# Substitutions in a minibinder against a Lactobacillaceae GTP cyclohydrolase

The target was a GTP cyclohydrolase from Lactobacillaceae, possibly just one domain of the protein.

Target sequence: MFENNRNRFATYGVIAQIPGELIDQVWSIIDNNLQGIFPLGQTLAFQLTNHNGTISYDYIQDNDVVASFDTDFPSDPGYPDLLLAYDDGENQTILLPDEANNN

Starting sequence of the 90-residue minibinder: LKFILLIRMALGEFKFIEKALRRILRKFYEEVEEAVEKGDERRIRRLVREFRRDMRNLVRNHPYIRFTIELRRDKNGNVTLIFELRRVPQ

Predicted starting complex, target first:
Amino acid sequence: MFENNRNRFATYGVIAQIPGELIDQVWSIIDNNLQGIFPLGQTLAFQLTNHNGTISYDYIQDNDVVASFDTDFPSDPGYPDLLLAYDDGENQTILLPDEANNN
Amino acid sequence: LKFILLIRMALGEFKFIEKALRRILRKFYEEVEEAVEKGDERRIRRLVREFRRDMRNLVRNHPYIRFTIELRRDKNGNVTLIFELRRVPQ
């Protein structure tokens, strides 16, 4: 799951709420820090937290924080608390939790 | 009926047009979501044409940028628009 291919997307809901660099960072974490280290299922969950004024991504598995990744990007209270990555076997999409129930 | 807009791009590559791009996407998404709620197929087609025109104007001064817009419908009438923005090599 989540092999790097050309079929990677974000929903408009994600694009509207966070800067593009933070979206790109989710893919970078998947490719460089998760792939080959953790077994990756169909849905990945990333919690956004304020870590000393900047965003950290917490990779969540079974309601536990499994790994955390600091970024250089300032925190903003308008950012979502959680992002999902979903691989349907053809396309990989970053989406909001409430967008996942519309499938 | 529901509308899903999926966006394929490496967003960091397009930071120099990001503000203008987000304005075009916001305008399009807000108007098309309303048209889908009302089942207004003529308006949906017009809005997609306007979106394509706005994108063409945006990239007019950026010859290394290409975009594609693909509209898909499922059996239930749900609409997915796939928007790709990519940089071509020189």

The site combined a target strand running from R8 to T11 with neighbouring loops and helices, which presented nonpolar Y12, I15 and I23 and acidic E21 and D24. The binder met it mainly with its first strand, the following loop and its first helix.

All structures and effects described here came from computer models, and none was checked by experiment. Each mutant carried one substitution in the binder and was compared with the parent, the best design up to that point.

1. F28A removed an aromatic ring from the binder's first helix, where F28 had made no lasting contact with the target. The mutant scored above the starting design and became the parent. A28 did not engage the target either, and the hydrogen bond from binder E18 to the backbone of target G20 was lost. The contacts did not explain the gain, which may have arisen within the binder's own fold.

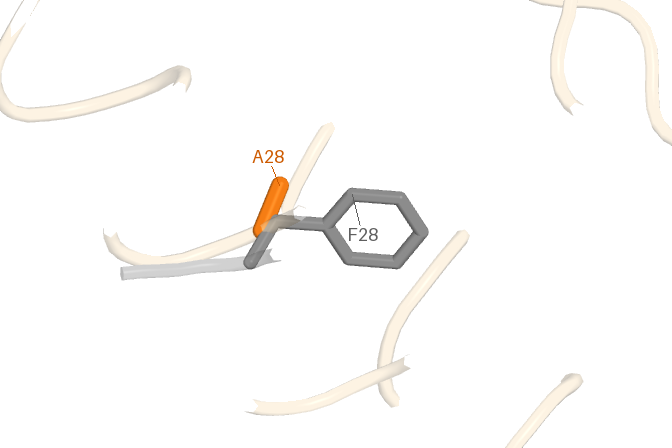
F28A in close-up, with the old side chain gray and the new one orange; target residues, blue in these views, are too distant to appear here. The close-ups each come from a single predicted structure, whose polar contacts are dashed; the text goes by what most predictions agree on, which may be fewer bonds.

2. L25V shortened a side chain in the first helix that rested against target Y12. It was predicted to diminish binding and was not kept. V25 still touched Y12, so the difference probably lay in the quality of the fit. Valine branches right beside the backbone, which changes how it meets a ring and suits a helix less well than leucine does.

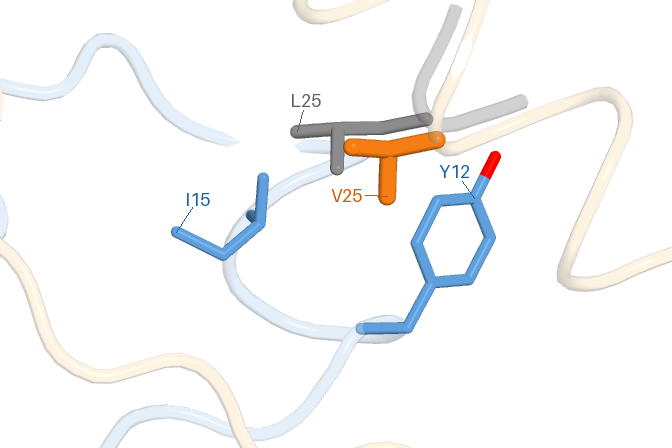
Binder L25V beside target Y12 and I15.

3. V32L enlarged a residue farther along that helix, one with no steady hold on the target. The mutant scored about level with the parent, which stayed in place. L32 also remained clear of the interface, where its extra carbon apparently made little difference.

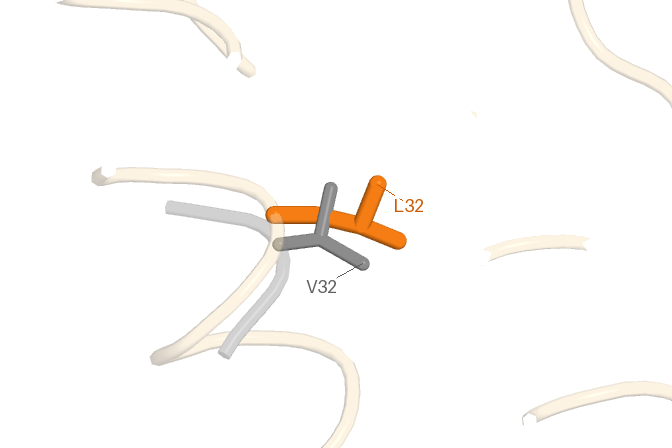
Binder V32L, with no target residue near enough to draw.

4. I7D put a carboxylate into the binder's first strand. I7 had formed a backbone hydrogen bond with target A10 while its side chain lay against target Y12 and I15. The substitution was predicted to be severely damaging, and no reliable bound arrangement emerged. Aspartate is costly to withdraw from water and is a poor strand former, so it probably undermined both roles.

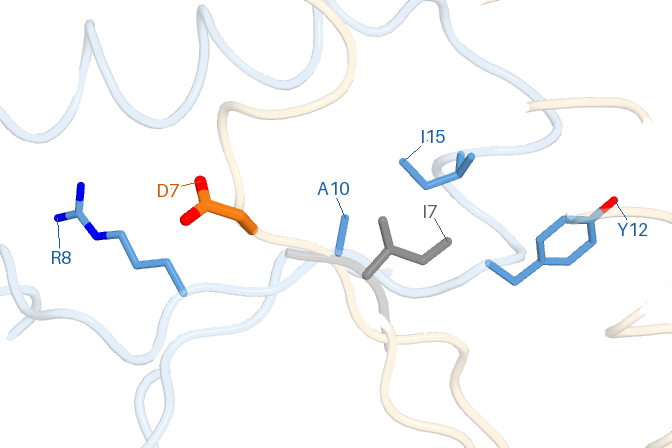
Binder I7D overlaid on the parent's pose, with target R8, A10, Y12 and I15.

5. R26E reversed a charge in the first helix, where R26 only grazed target Y12. It was predicted to be tolerated, with no real gain, and was not adopted. E26 brushed the ring just as lightly, suggesting that charge mattered little at this edge of the site.

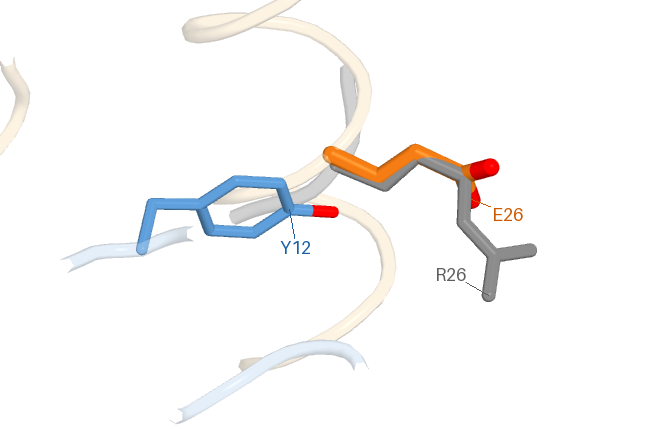
Binder R26E near target Y12.

6. L5A trimmed a first-strand residue that both hydrogen-bonded to target Y12, backbone to backbone, and leaned on it. The mutant scored far below the parent and could not be placed on the target with confidence. Alanine retains the backbone groups needed for the bond, so the leucine side chain was probably what held this stretch in position.

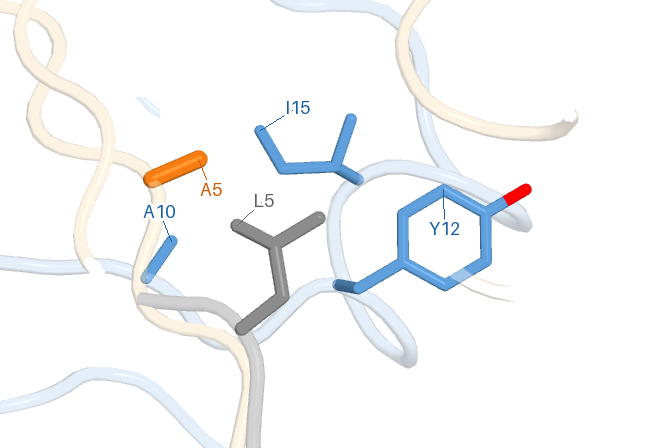
Binder L5A overlaid on the parent's pose, with target A10, Y12 and I15.

7. L5H offered an imidazole ring in place of the same leucine next to target Y12. This was expected to reduce affinity sharply, and the binding mode was again uncertain. Histidine has bulk but is flat and polar. Together with the alanine result, this suggested that the position needed nonpolar surface as well as size.

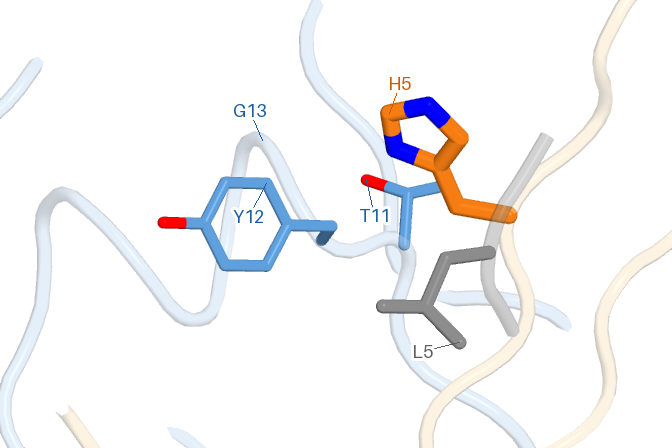
Binder L5H overlaid on the parent's pose, with target T11, Y12 and G13.

8. K15G removed a lysine from the binder's loop that had formed a salt bridge with target E21. Predicted binding was essentially unchanged, and the parent was retained. G15 made no stable contact, so the bridge appeared dispensable. Ion pairs exposed to water often contribute little, because each partner is already well solvated alone.

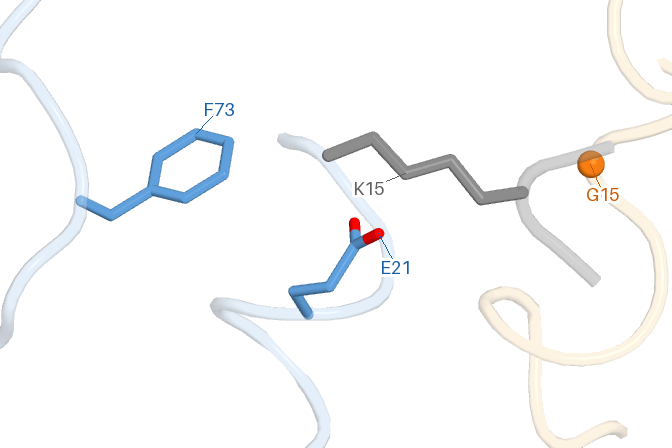
Binder K15G with target E21 and F73.

9. L25F placed an aromatic ring where the binder's leucine met target Y12. It was predicted to diminish binding greatly, and the model found no convincing pose. Although aromatic rings can pair favorably, the space here probably could not accept one larger and more rigid than the leucine side chain.

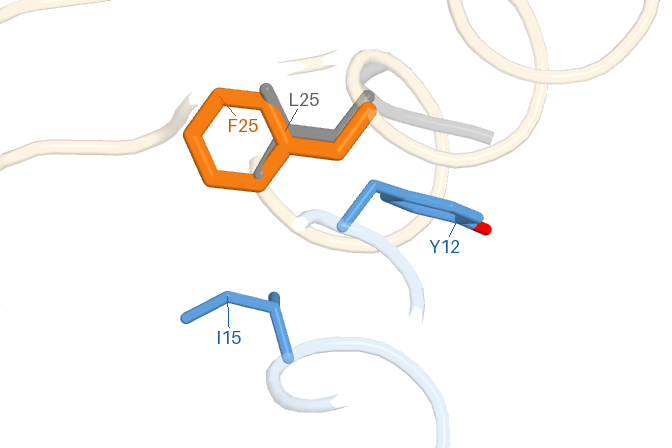
Binder L25F overlaid on the parent's pose, with target Y12 and I15.

10. R8F replaced a first-strand arginine that hydrogen-bonded to the backbone of target R6 and lay against target R6 and F9, bringing like charges close together. The mutant scored on a par with the parent and was not carried forward. Binder F8 settled against target N7, R8 and F9. New packing and relief from repulsion may have roughly offset the lost hydrogen bond.

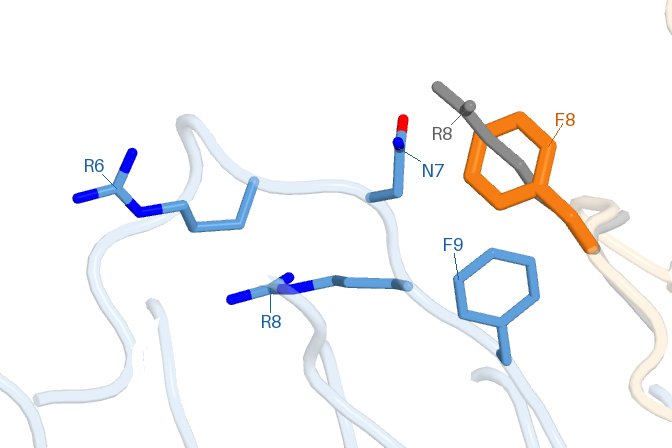
Binder R8F among target R6, N7, R8 and F9.

11. V59L lengthened a side chain in the binder's second helix that had no persistent target contact. It was expected to enhance affinity, and F28A + V59L became the parent. L59 stayed off the interface, although binder K2 now touched target N103. Leucine may have supported the helix or filled the binder's interior better, but any such benefit was indirect.

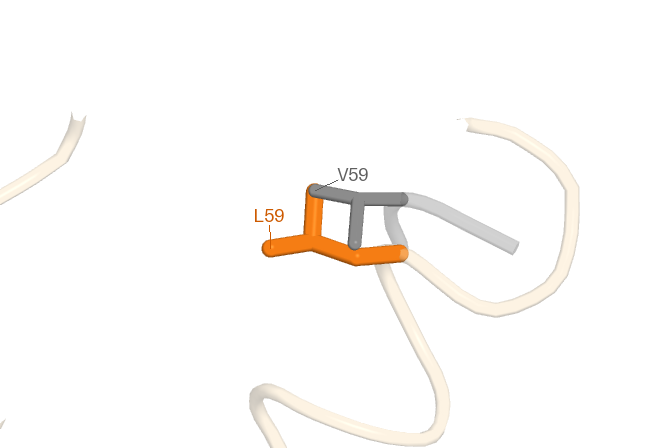
Binder V59L, with no target residue within drawing range.

12. E18I introduced a branched hydrocarbon into the first helix. E18 barely reached target G20 in this parent, although it had hydrogen-bonded to that residue's backbone in the starting design. The mutant scored far below the parent, with no dependable pose. So light a contact hardly explained the drop, but isoleucine may have left a target backbone group shielded from water without a polar partner.

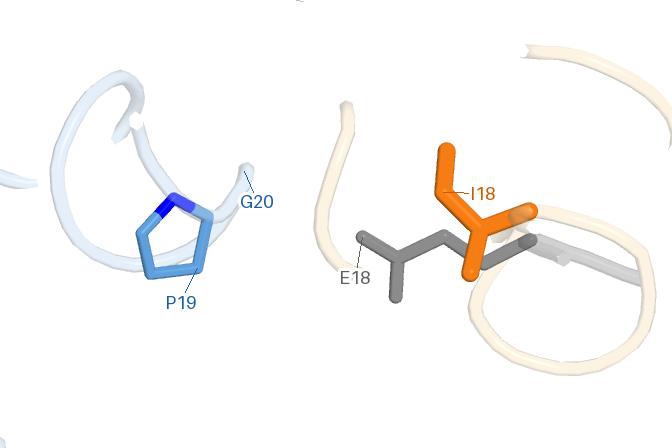
Binder E18I overlaid on the parent's pose, with target P19 and G20.

13. E18W exchanged the same glutamate, at the fringe of target G20, for a large indole ring. It was predicted to be highly damaging and likewise left the binder's placement unresolved. Since two very different hydrophobic shapes had fared badly, loss of the flexible, polar side chain was a plausible common cause.

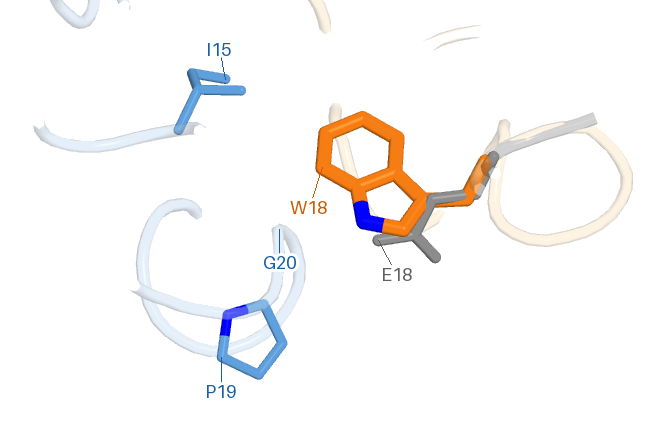
Binder E18W overlaid on the parent's pose, with target I15, P19 and G20.

14. L25I moved the branch point of the binder side chain lying on target Y12 without changing its size. The substitution was expected to reduce affinity and was dropped. I25 kept the Y12 contact, while binder K2 lost its backbone-directed hydrogen bonds to target N102 and N103 and its packing on N103. Isoleucine shares valine's branch beside the backbone, so shape seemed to matter here as well as volume.

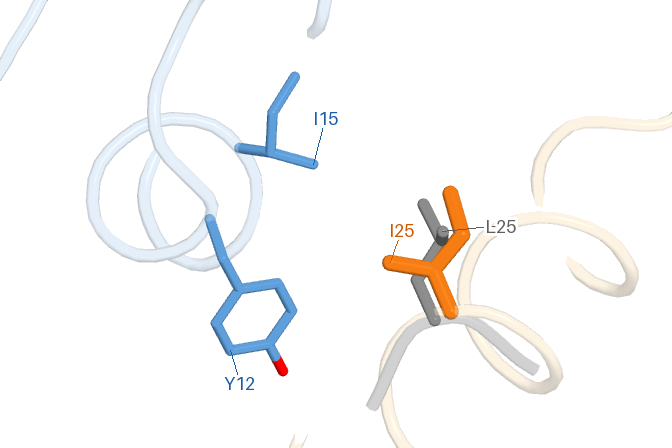
Binder L25I beside target Y12 and I15.

15. A10P put a proline into the loop after the binder's first strand, where alanine only skimmed target D24. It was predicted to boost binding substantially, making F28A + V59L + A10P the parent. P10 itself still hardly touched D24, but neighbouring binder M9 gained a backbone hydrogen bond with target R8 and packing against target R8 and F9. Binder K2 let go of target N103, and binder L11 of target I23. Proline restricts backbone rotation and probably held the loop in a shape that extended the strand pairing.

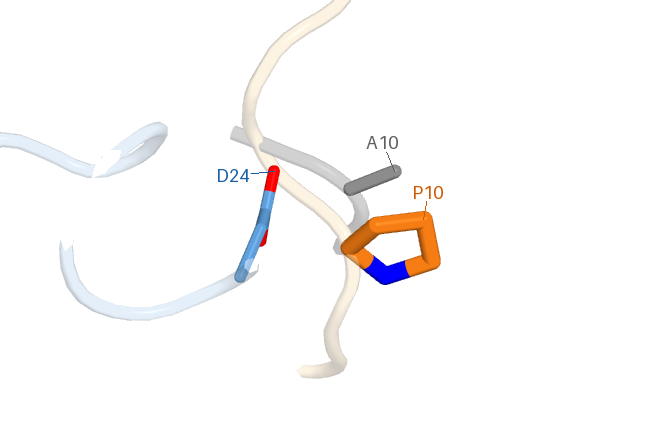
Binder A10P next to target D24.

16. M9D made that neighbouring loop residue short and acidic. Besides its backbone bond to target R8, M9 had nestled among target R8, F9, A10, I23, D24 and W27. The mutant scored far below the parent and yielded no trustworthy complex. Aspartate probably could not fill this largely nonpolar pocket, and its charge may also have been repelled by target D24.

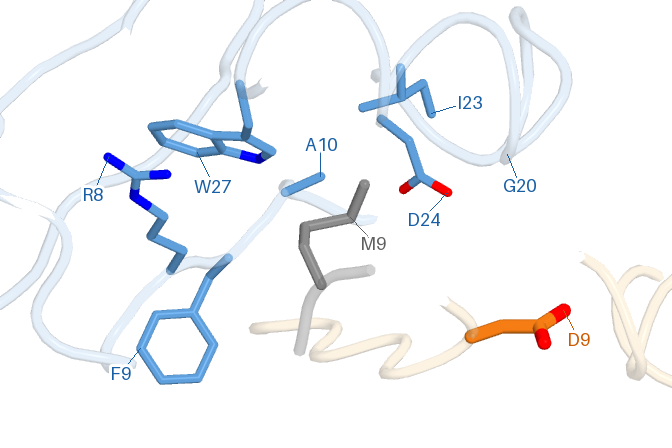
Binder M9D overlaid on the parent's pose, with target R8, F9, A10, I23, D24 and W27.

17. L25Y set a hydroxyl-bearing ring at the binder position facing target Y12. A large loss of affinity was predicted. The binder adopted a different pose, in which Y25 lay against target I37. As with phenylalanine, the ring probably did not fit the original interface, and the new contact did not compensate.

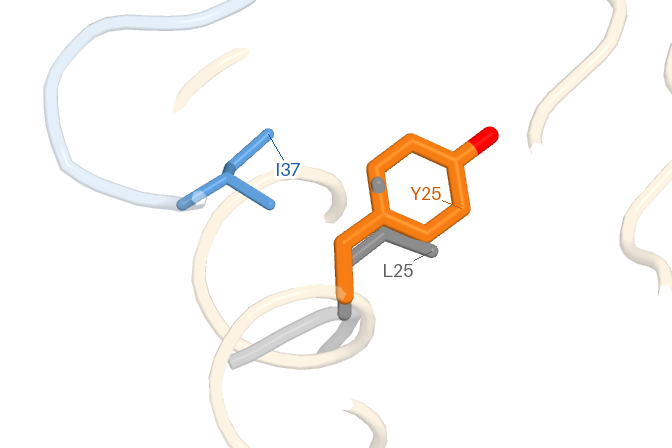
Binder L25Y near target I37, with the parent overlaid on the mutant's pose.

18. L11G stripped the side chain from a loop residue that packed against target I15 and G20 and hydrogen-bonded through its backbone to target D24. It was predicted to diminish binding severely. G11 kept the D24 bond but lost the packing. Binder M9 gave up its contacts with target R8 and F9 and picked up target I15, while binder R8 gained packing on target R6 and a hydrogen bond to the backbone of target R8. A cavity and a more flexible backbone probably unsettled the loop.

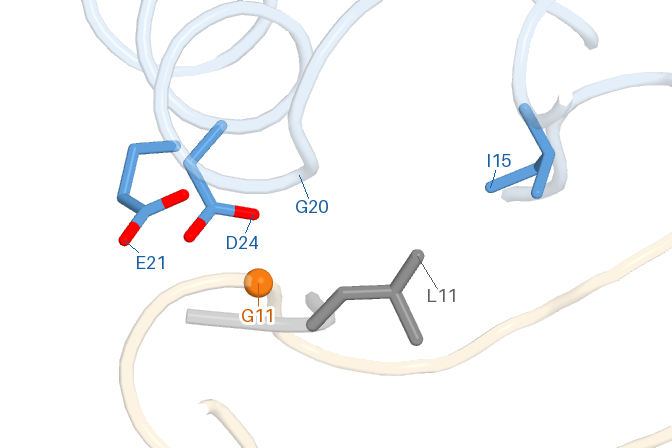
Binder L11G with target I15, G20, E21 and D24.

19. E84R reversed a charge on the binder's third strand. E84 had formed a salt bridge with target R6 in the starting design but had no steady target contact in this parent. The mutant scored far below the parent, and no pose could be assigned confidently. The parent's contacts did not account for this, though added positive charge may have repelled target R6 or disturbed the already arginine-rich binder.

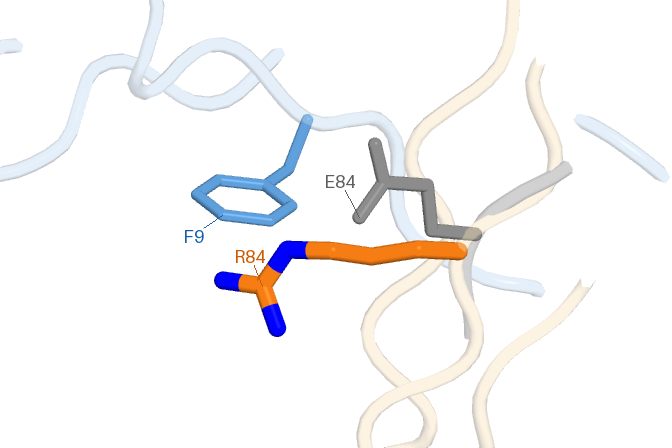
Binder E84R overlaid on the parent's pose, with target F9.

The best design overall was A10P + F28A + V59L. It scored far above the starting design, and its interface was modelled with confidence.

Final sequence: LKFILLIRMPLGEFKFIEKALRRILRKAYEEVEEAVEKGDERRIRRLVREFRRDMRNLLRNHPYIRFTIELRRDKNGNVTLIFELRRVPQ

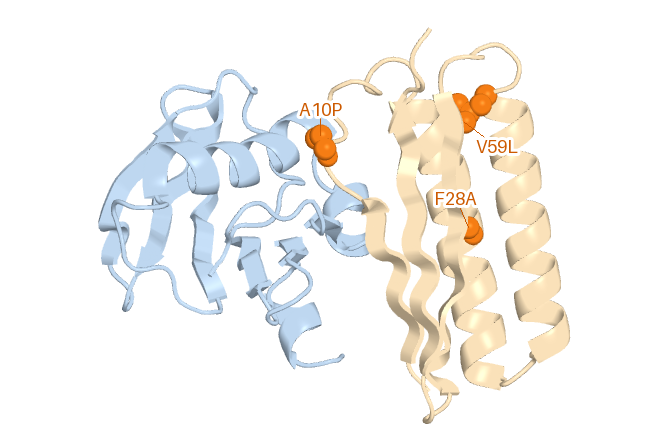
The whole final complex, with the target pale blue, the binder pale orange and the side chains that differ from the start as orange spheres.

For this target, the predictions favored backbone pairing reinforced by close nonpolar packing. Binder L5, I7 and M9 hydrogen-bonded to the backbones of target Y12, A10 and R8, respectively. Their side chains and that of binder L11 covered the surface around target Y12, I15, I23 and W27, and sizeable hydrophobic residues were preferred to the small or polar alternatives tried. Binder position 25, against target Y12, favored leucine specifically. Binder L6 and I82 on target F9, Y29 on target Y12, and the hydrogen bonds from G12 to target D24 and R22 to target I15 and I18 also contributed contacts but were never varied.

The predicted gains came from positions with little or no target contact: proline at binder position 10, alanine at 28 and leucine at 59. Glutamate was preferred at binder positions 18 and 84, the former reaching the backbone of target G20 in the final model, whereas 8, 15, 26 and 32 accepted the changes tried. The models argued against aspartate at binder positions 7 and 9, alanine or histidine at 5, glycine at 11, bulky hydrophobic residues at 18, arginine at 84, and beta-branched or, especially, aromatic residues at 25.